Student: Which surface of the target, a DUF2508 family protein from Evtepia, does this nanobody cover?

Tutor: Two helical stretches and the short loop between them, where hydrophobic and charged side chains mingle. Every structure and binding effect we discuss is computed, and none is measured.

Student: The target sequence is MAKSSPPTQAQSLRRHLEETSRDLAAAQAGFDQTADRDLLEYYLYEISALRAKHTYLLRQMKSLETEATS

The starting binder is QVQLQESGGGLVQPGGSLRLSCAASGSISSYNLLGWYRQAPGKQREQVATIGSRGGTAYADSVKGRFTISRDNAKNTVYLQMNSLKPEDTAVYYCNAYLLTRRGHEYDSWGQGTQVTVSS

Here is the predicted structure of the unmutated complex.
């Protein structure tokens, strides 16, 4: 039996957080760059969804850290 | 909300050039899109050119290669350089500033328009 919590879960969460941060930066760049009014609205929704995902992943990471230290 | 005032319209021969200016009463840097639209008698207003906050542009197919939109944030001014003008470019040209907030609220500001007439 492994002595530590599954480190692949923590590594997976960190990887997903990094991917989400990159996707958010790309969506923000699209929002700032677009000259198309309909794409502007699309990027707004995409940014909103990615921020919610990022918040969720941060909570999951914090929960895992709390379990590891208790 | 900014107030917009167009200038530079007039009568020009086919093949000629005009430069339209749009002066804003305040900062244009906070607006997501700045643009020029036109409306000929009996037709719907149509997009001519738009420019995003980071400089991305879009043009109507009928003006690509002939018209250039630009912005000068320090002067709070948007420009439309119109080259190789054709009679079908005859219209009232309107300046627009568009803001879509992160909360989804829309703000549209329109100028009063400037007449461009291309005629021999």

I number each chain sequentially, without an antibody scheme. Mutations are always in the binder, and each round builds on the template, the best design so far.

Round one is L33->D, G52->K, R54->K and G55->A. L33 rests on target A35 and R37, R54 forms a salt bridge with target D32, and both glycines skim the target. What happens to affinity?

Tutor: Predicted affinity falls, and no reliable complex emerges. Charges at 33 and 52 may suit the small, nonpolar target A35 poorly.

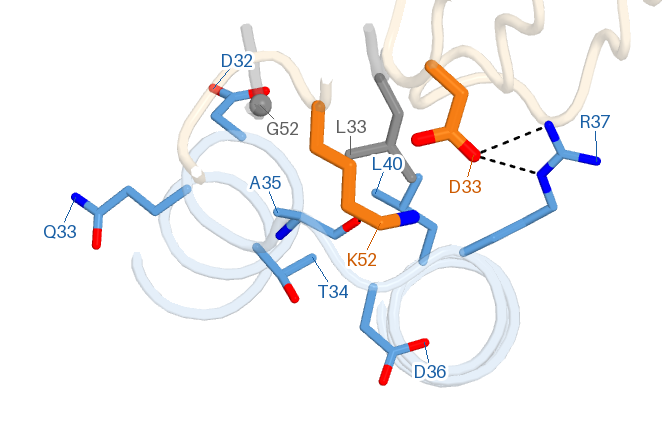
L33->D and G52->K near target A35 and R37, with old side chains gray, new ones orange and target residues blue. These views use one predicted model apiece and draw its polar contacts as dashes; the text goes by what most predictions agree on, which may be fewer bonds.

Student: Round two is L33->F, S53->P, R54->N and G104->A. L33 meets target A35 and R37, S53 and R54 hydrogen-bond to target D32, and G104 grazes target L44. How would you characterise binding?

Tutor: Impaired, in the prediction, with no dependable placement. Proline cannot donate a backbone hydrogen bond and asparagine cannot form a salt bridge, so the hold on target D32 may suffer.

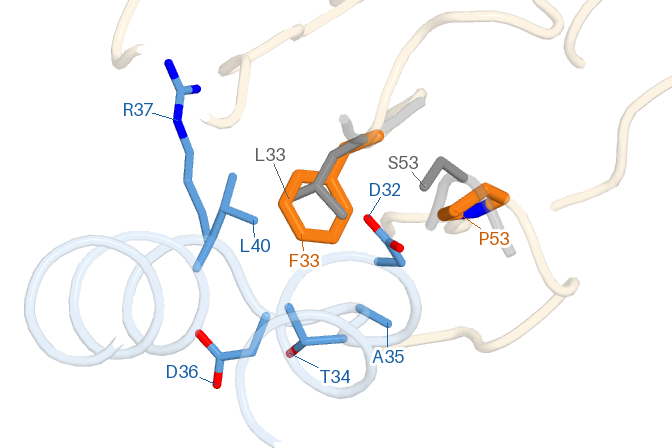
L33->F and S53->P near target D32, A35 and R37.

Student: Round three pairs L33->F, again by target A35 and R37, with G56->S, where glycine brushes target Q33 and A35. Is binding enhanced?

Tutor: No, it is predicted to diminish, and the pose is uncertain. Either larger side chain might crowd the target loop.

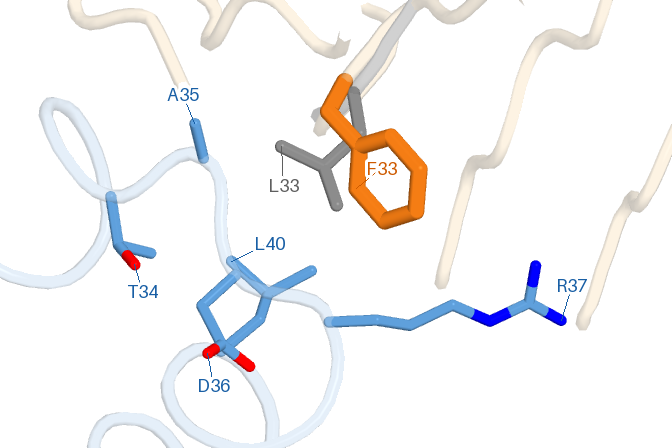
L33->F overlaid on the template's pose, near target A35, R37 and L40.

Student: Round four is G52->Y, S53->G, G55->Y and G56->L. S53 bonds to the backbone of target D32, and the glycines lie lightly along target D32 to A35. Is this a gain in affinity?

Tutor: No, computed affinity drops, without a credible pose. Replacing three glycines with bulky residues may distort CDR2.

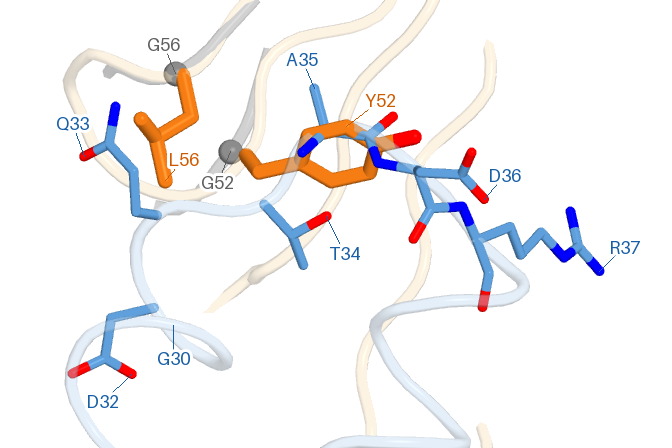
G52->Y and G56->L overlaid on the template's pose, near target D32 to R37.

Student: Round five is S30->G, G56->K, Y98->F and E106->V. Y98 leans on target R37 and L40, G56 skims target Q33 and A35, and the others lack steady contacts. Improvement or regression?

Tutor: A predicted regression. The binder has no convincing placement, so contacts cannot tell us why.

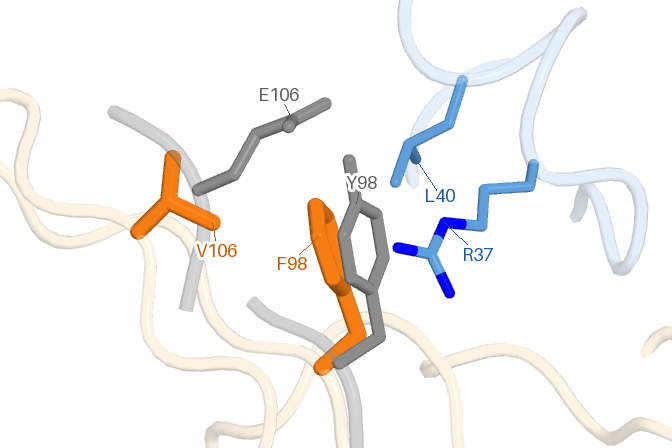
Y98->F and E106->V overlaid on the template's pose, with target R37 and L40.

Student: Round six is L33->K, G55->Y, Y98->W and G104->S. L33 and Y98 both meet target R37, while the glycines graze target Q33 and L44. What happens to affinity?

Tutor: It is expected to fall, with the pose unresolved. Lysine might repel target R37. The starting design remains the template.

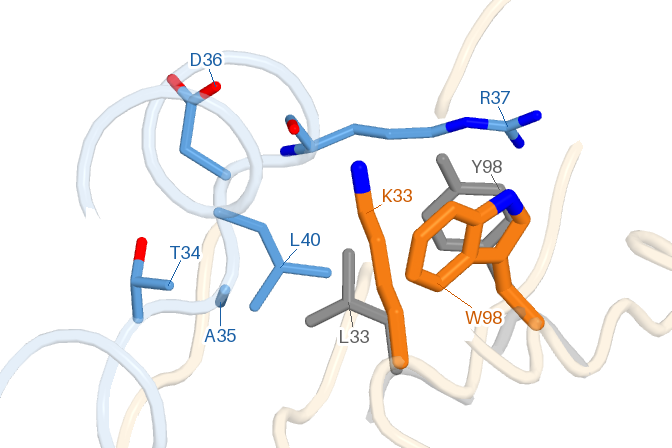
L33->K and Y98->W overlaid on the template's pose, near target A35, R37 and L40.

Student: Round seven is N32->R, G55->F, R102->Y and H105->I. N32 touches target F31 and L40, and G55 skims target Q33. R102 lies against target L44, near the like-charged target R51, and H105 has no steady partner. Characterise the outcome.

Tutor: Predicted binding is greatly improved, and this becomes the template. Binder R32 keeps its neighbours and hydrogen-bonds to the backbone of target F31, D32 and T34. Y102 lies against target Q28, F31, D32 and I47, with a hydrogen bond to D32. I105 meets target L44, while F55 makes no lasting contact.

Elsewhere, binder Y37 reaches target R37, Y98 trades target L40 for a hydrogen bond to target E41, and S53 and R54 each lose a bond to target D32. Arginine plausibly caps the helix end while tyrosine covers hydrophobic surface, but no mutation can be credited alone.

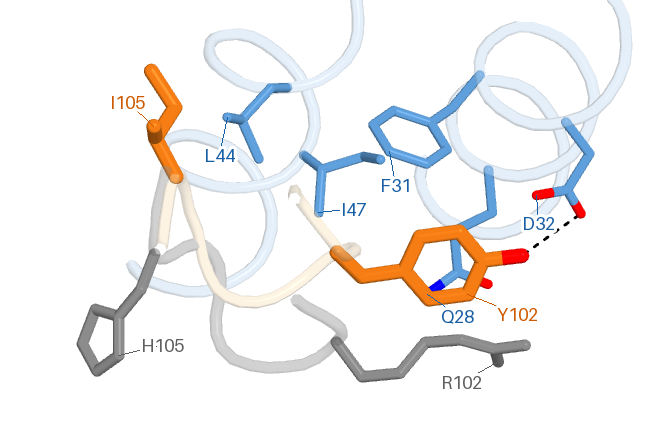
R102->Y and H105->I near target F31, D32, L44 and I47, with the old binder overlaid on the new pose.

Student: Round eight is R32->N, A58->N, Y98->F and Y102->R. R32, Y98 and Y102 make the hydrogen bonds you just described, and A58 touches target A35. Is binding enhanced?

Tutor: No, it is sharply diminished in the prediction, and no trustworthy pose remains. Undoing 32 and 102 together probably weakens the hold around target F31 and D32.

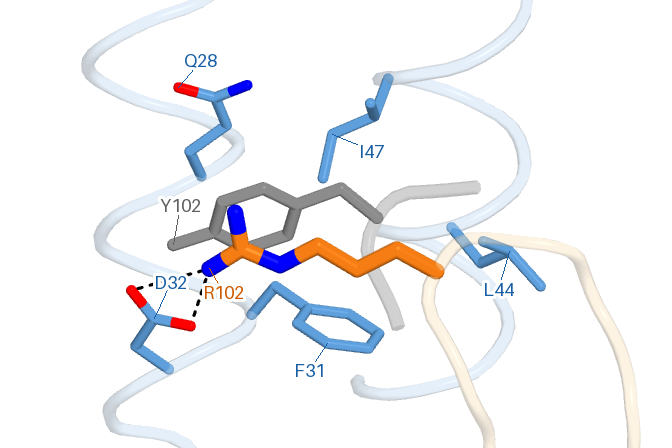
Y102->R near target Q28, F31, D32 and I47.

Student: Round nine is L33->V and D108->Y. L33 now contacts target A35, R37 and L40, and D108 forms a salt bridge with target R37. Is this a gain in affinity?

Tutor: No, modelled affinity drops steeply, with no reliable complex. Valine has less reach and tyrosine lacks the charge, so both may loosen the grip on target R37.

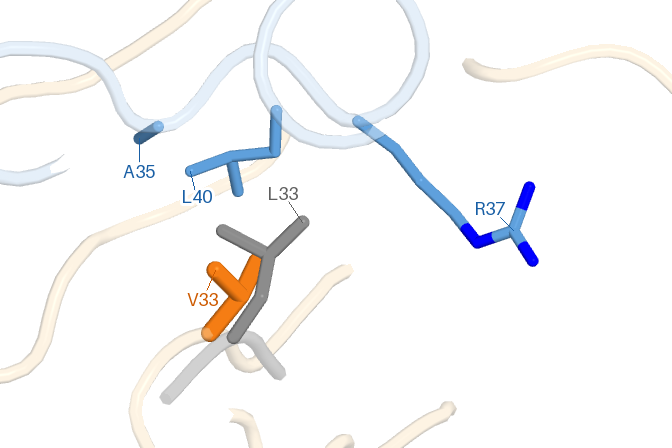
L33->V near target A35, R37 and L40.

Student: Round ten is R54->F and A58->F. R54 has no steady contact in this template, and A58 touches target A35. Improvement or regression?

Tutor: A predicted improvement, and both carry forward in the template. F54 rests against target D32, F58 spans target A35 and D36, and binder Y37 gains a hydrogen bond to target R37. The rings probably cover more surface around the loop, though their contributions are not separated.

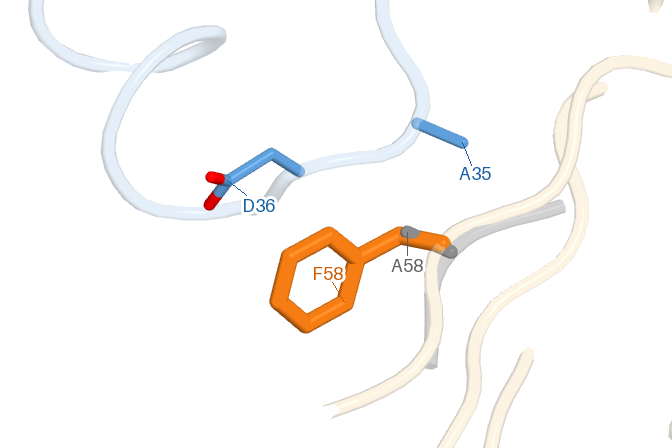
A58->F beside target A35 and D36.

Student: Round eleven is F54->P, G56->S, N96->D and Y98->E. F54 touches target D32, G56 grazes target A35, N96 hydrogen-bonds to target R37, and Y98 meets target R37 and E41. What happens to affinity?

Tutor: Predicted affinity falls. E98 forms a salt bridge with target R37 and S56 reaches target T34, but P54 and D96 make no steady contact. Binder Y37 loses target R37, and L100 loses target L40. A new charge pair apparently cannot repay those losses.

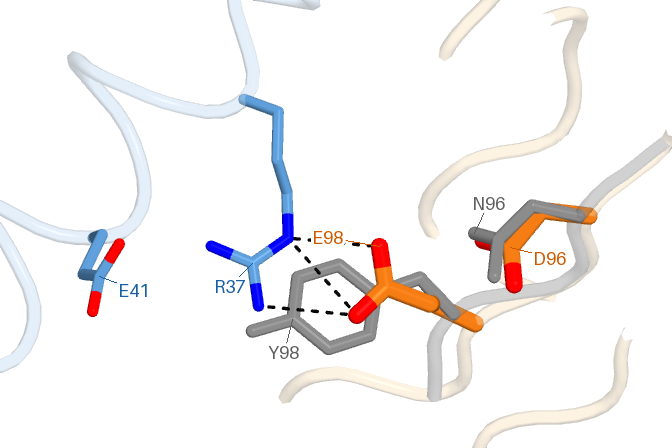
Y98->E and N96->D near target R37 and E41.

Student: Round twelve is F54->I, Y98->V, R103->D and D108->P. F54 meets target D32, Y98 and D108 hold target R37, and R103 lies against target R51 despite their like charges. Characterise the outcome.

Tutor: Severely impaired binding is predicted, with no credible pose. An acid near target R51 looks attractive, but removing two partners of target R37 may outweigh any benefit.

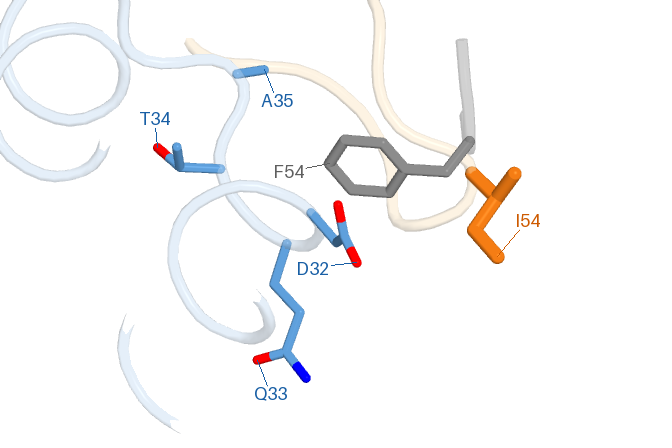
F54->I overlaid on the template's pose, near target D32 to A35.

Student: Round thirteen is Y98->F and L100->A. Y98 touches target R37 and hydrogen-bonds to target E41, while L100 sits against target F31 and L40. Is binding enhanced?

Tutor: No, predicted binding is essentially unaltered, so the template stays. F98 touches target R37 and L40, and A100 keeps only target F31. Binder L33 loses target L40, and binder Y37 its hydrogen bond. Perhaps F98 compensates at target L40; the bond to target E41 seems dispensable here.

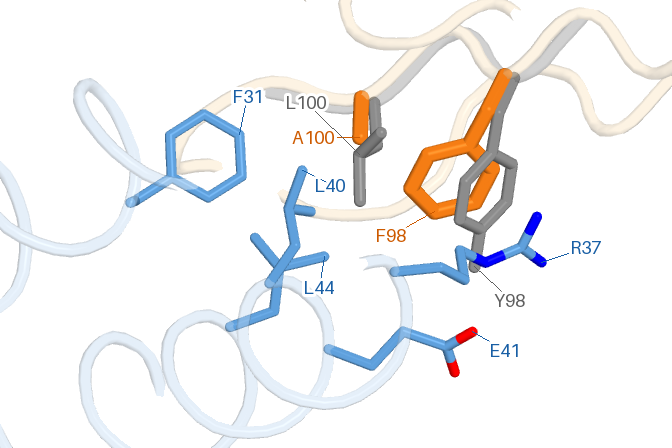
Y98->F and L100->A near target F31, R37, L40 and E41.

Student: Round fourteen is L33->D, L100->I, Y102->T and R103->S. Both leucines touch target L40, L100 and Y102 share target F31, and R103 meets target R51. Is this a gain in affinity?

Tutor: No, a large loss is predicted, and the placement is unreliable. Aspartate and threonine probably cover the hydrophobic surface poorly.

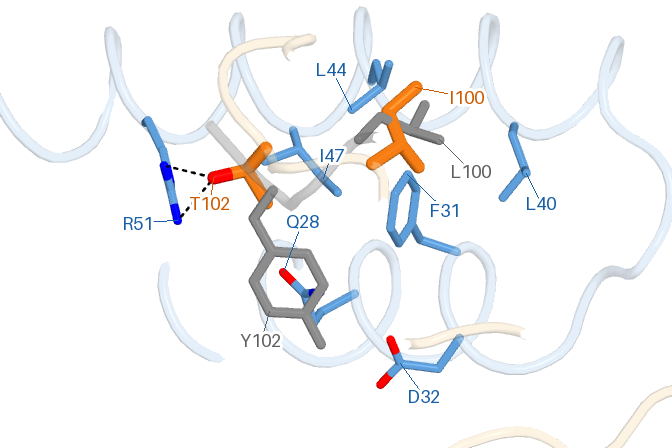
Y102->T and L100->I near target F31, D32, L40 and I47.

Student: Round fifteen is G52->S, F54->L, F58->Y and Y98->F. G52 skims target A35, F54 meets target D32, F58 covers target A35 and D36, and Y98 contacts target R37 and E41. Improvement or regression?

Tutor: A large predicted regression. S52 presses on target A35, and the others keep their neighbours. The hydrogen bonds from binder 98 and Y37 vanish, and binder R32 loses its side-chain contact with target F31. Serine may crowd the loop, but these modest shifts hardly explain such a drop.

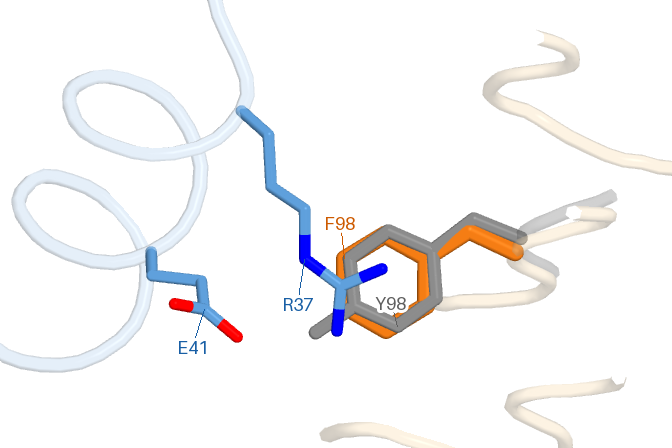
Y98->F beside target R37 and E41.

Student: Round sixteen is F54->G, F58->V, L100->I and Y102->R. F54 touches target D32, F58 target A35 and D36, L100 target F31 and L40, and Y102 target Q28, F31, D32 and I47. What happens to affinity?

Tutor: Computed affinity falls. R102 forms a salt bridge with target D32, I100 adds target E41 and L44, and V58 keeps its neighbours. But G54 has no steady contact, and binder Y37 and Q47 lose hydrogen bonds to target R37. Losing three aromatic rings may cost more than the new contacts return.

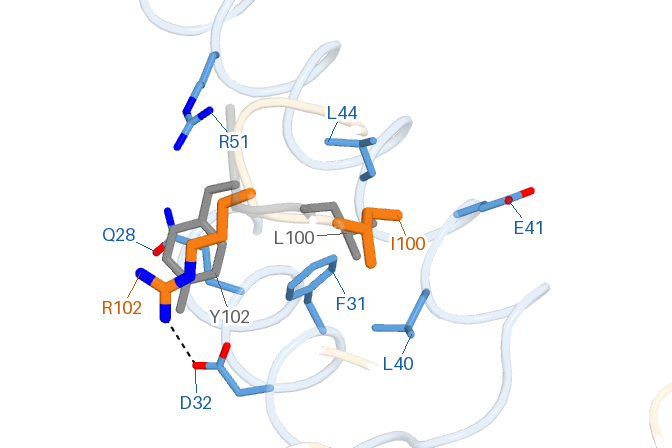
Y102->R and L100->I near target F31, D32, L40 and R51.

Student: Which design comes out best?

Tutor: The round ten template, carrying N32->R, R54->F, G55->F, A58->F, R102->Y and H105->I. It is predicted to bind far better than the start, with moderate confidence in its interface.

Its sequence is QVQLQESGGGLVQPGGSLRLSCAASGSISSYRLLGWYRQAPGKQREQVATIGSFFGTFYADSVKGRFTISRDNAKNTVYLQMNSLKPEDTAVYYCNAYLLTYRGIEYDSWGQGTQVTVSS

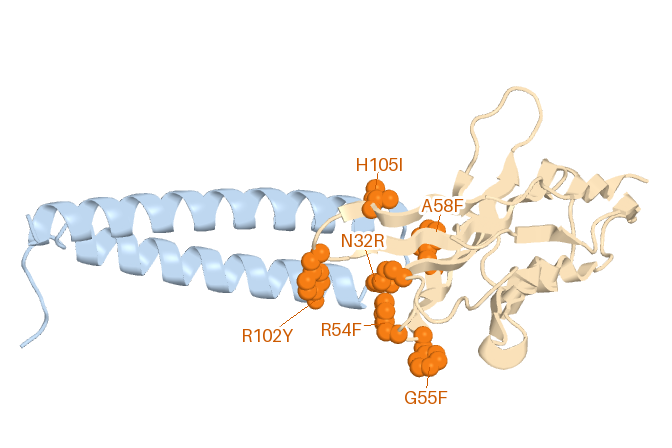
The whole final complex, with the target pale blue, the binder pale orange and side chains that differ from the start as orange spheres.

Student: So what does this target want?

Tutor: The predictions favor binder R32 bonding to the backbone at the helix end, Y102 covering target F31 and I47, and phenylalanines at 54 and 58 flanking the loop. They favor leucine at binder 33, against target A35 and L40, and surrounding target R37 with binder Y37, Q47, N96, Y98 and an acidic D108. Binder 98 and 100 tolerate phenylalanine and alanine together.

They disfavor enlarging binder G52, replacing L33, Y102 or D108, and trading aromatic contacts for salt bridges. Since every round combines mutations, each single-position preference remains an inference.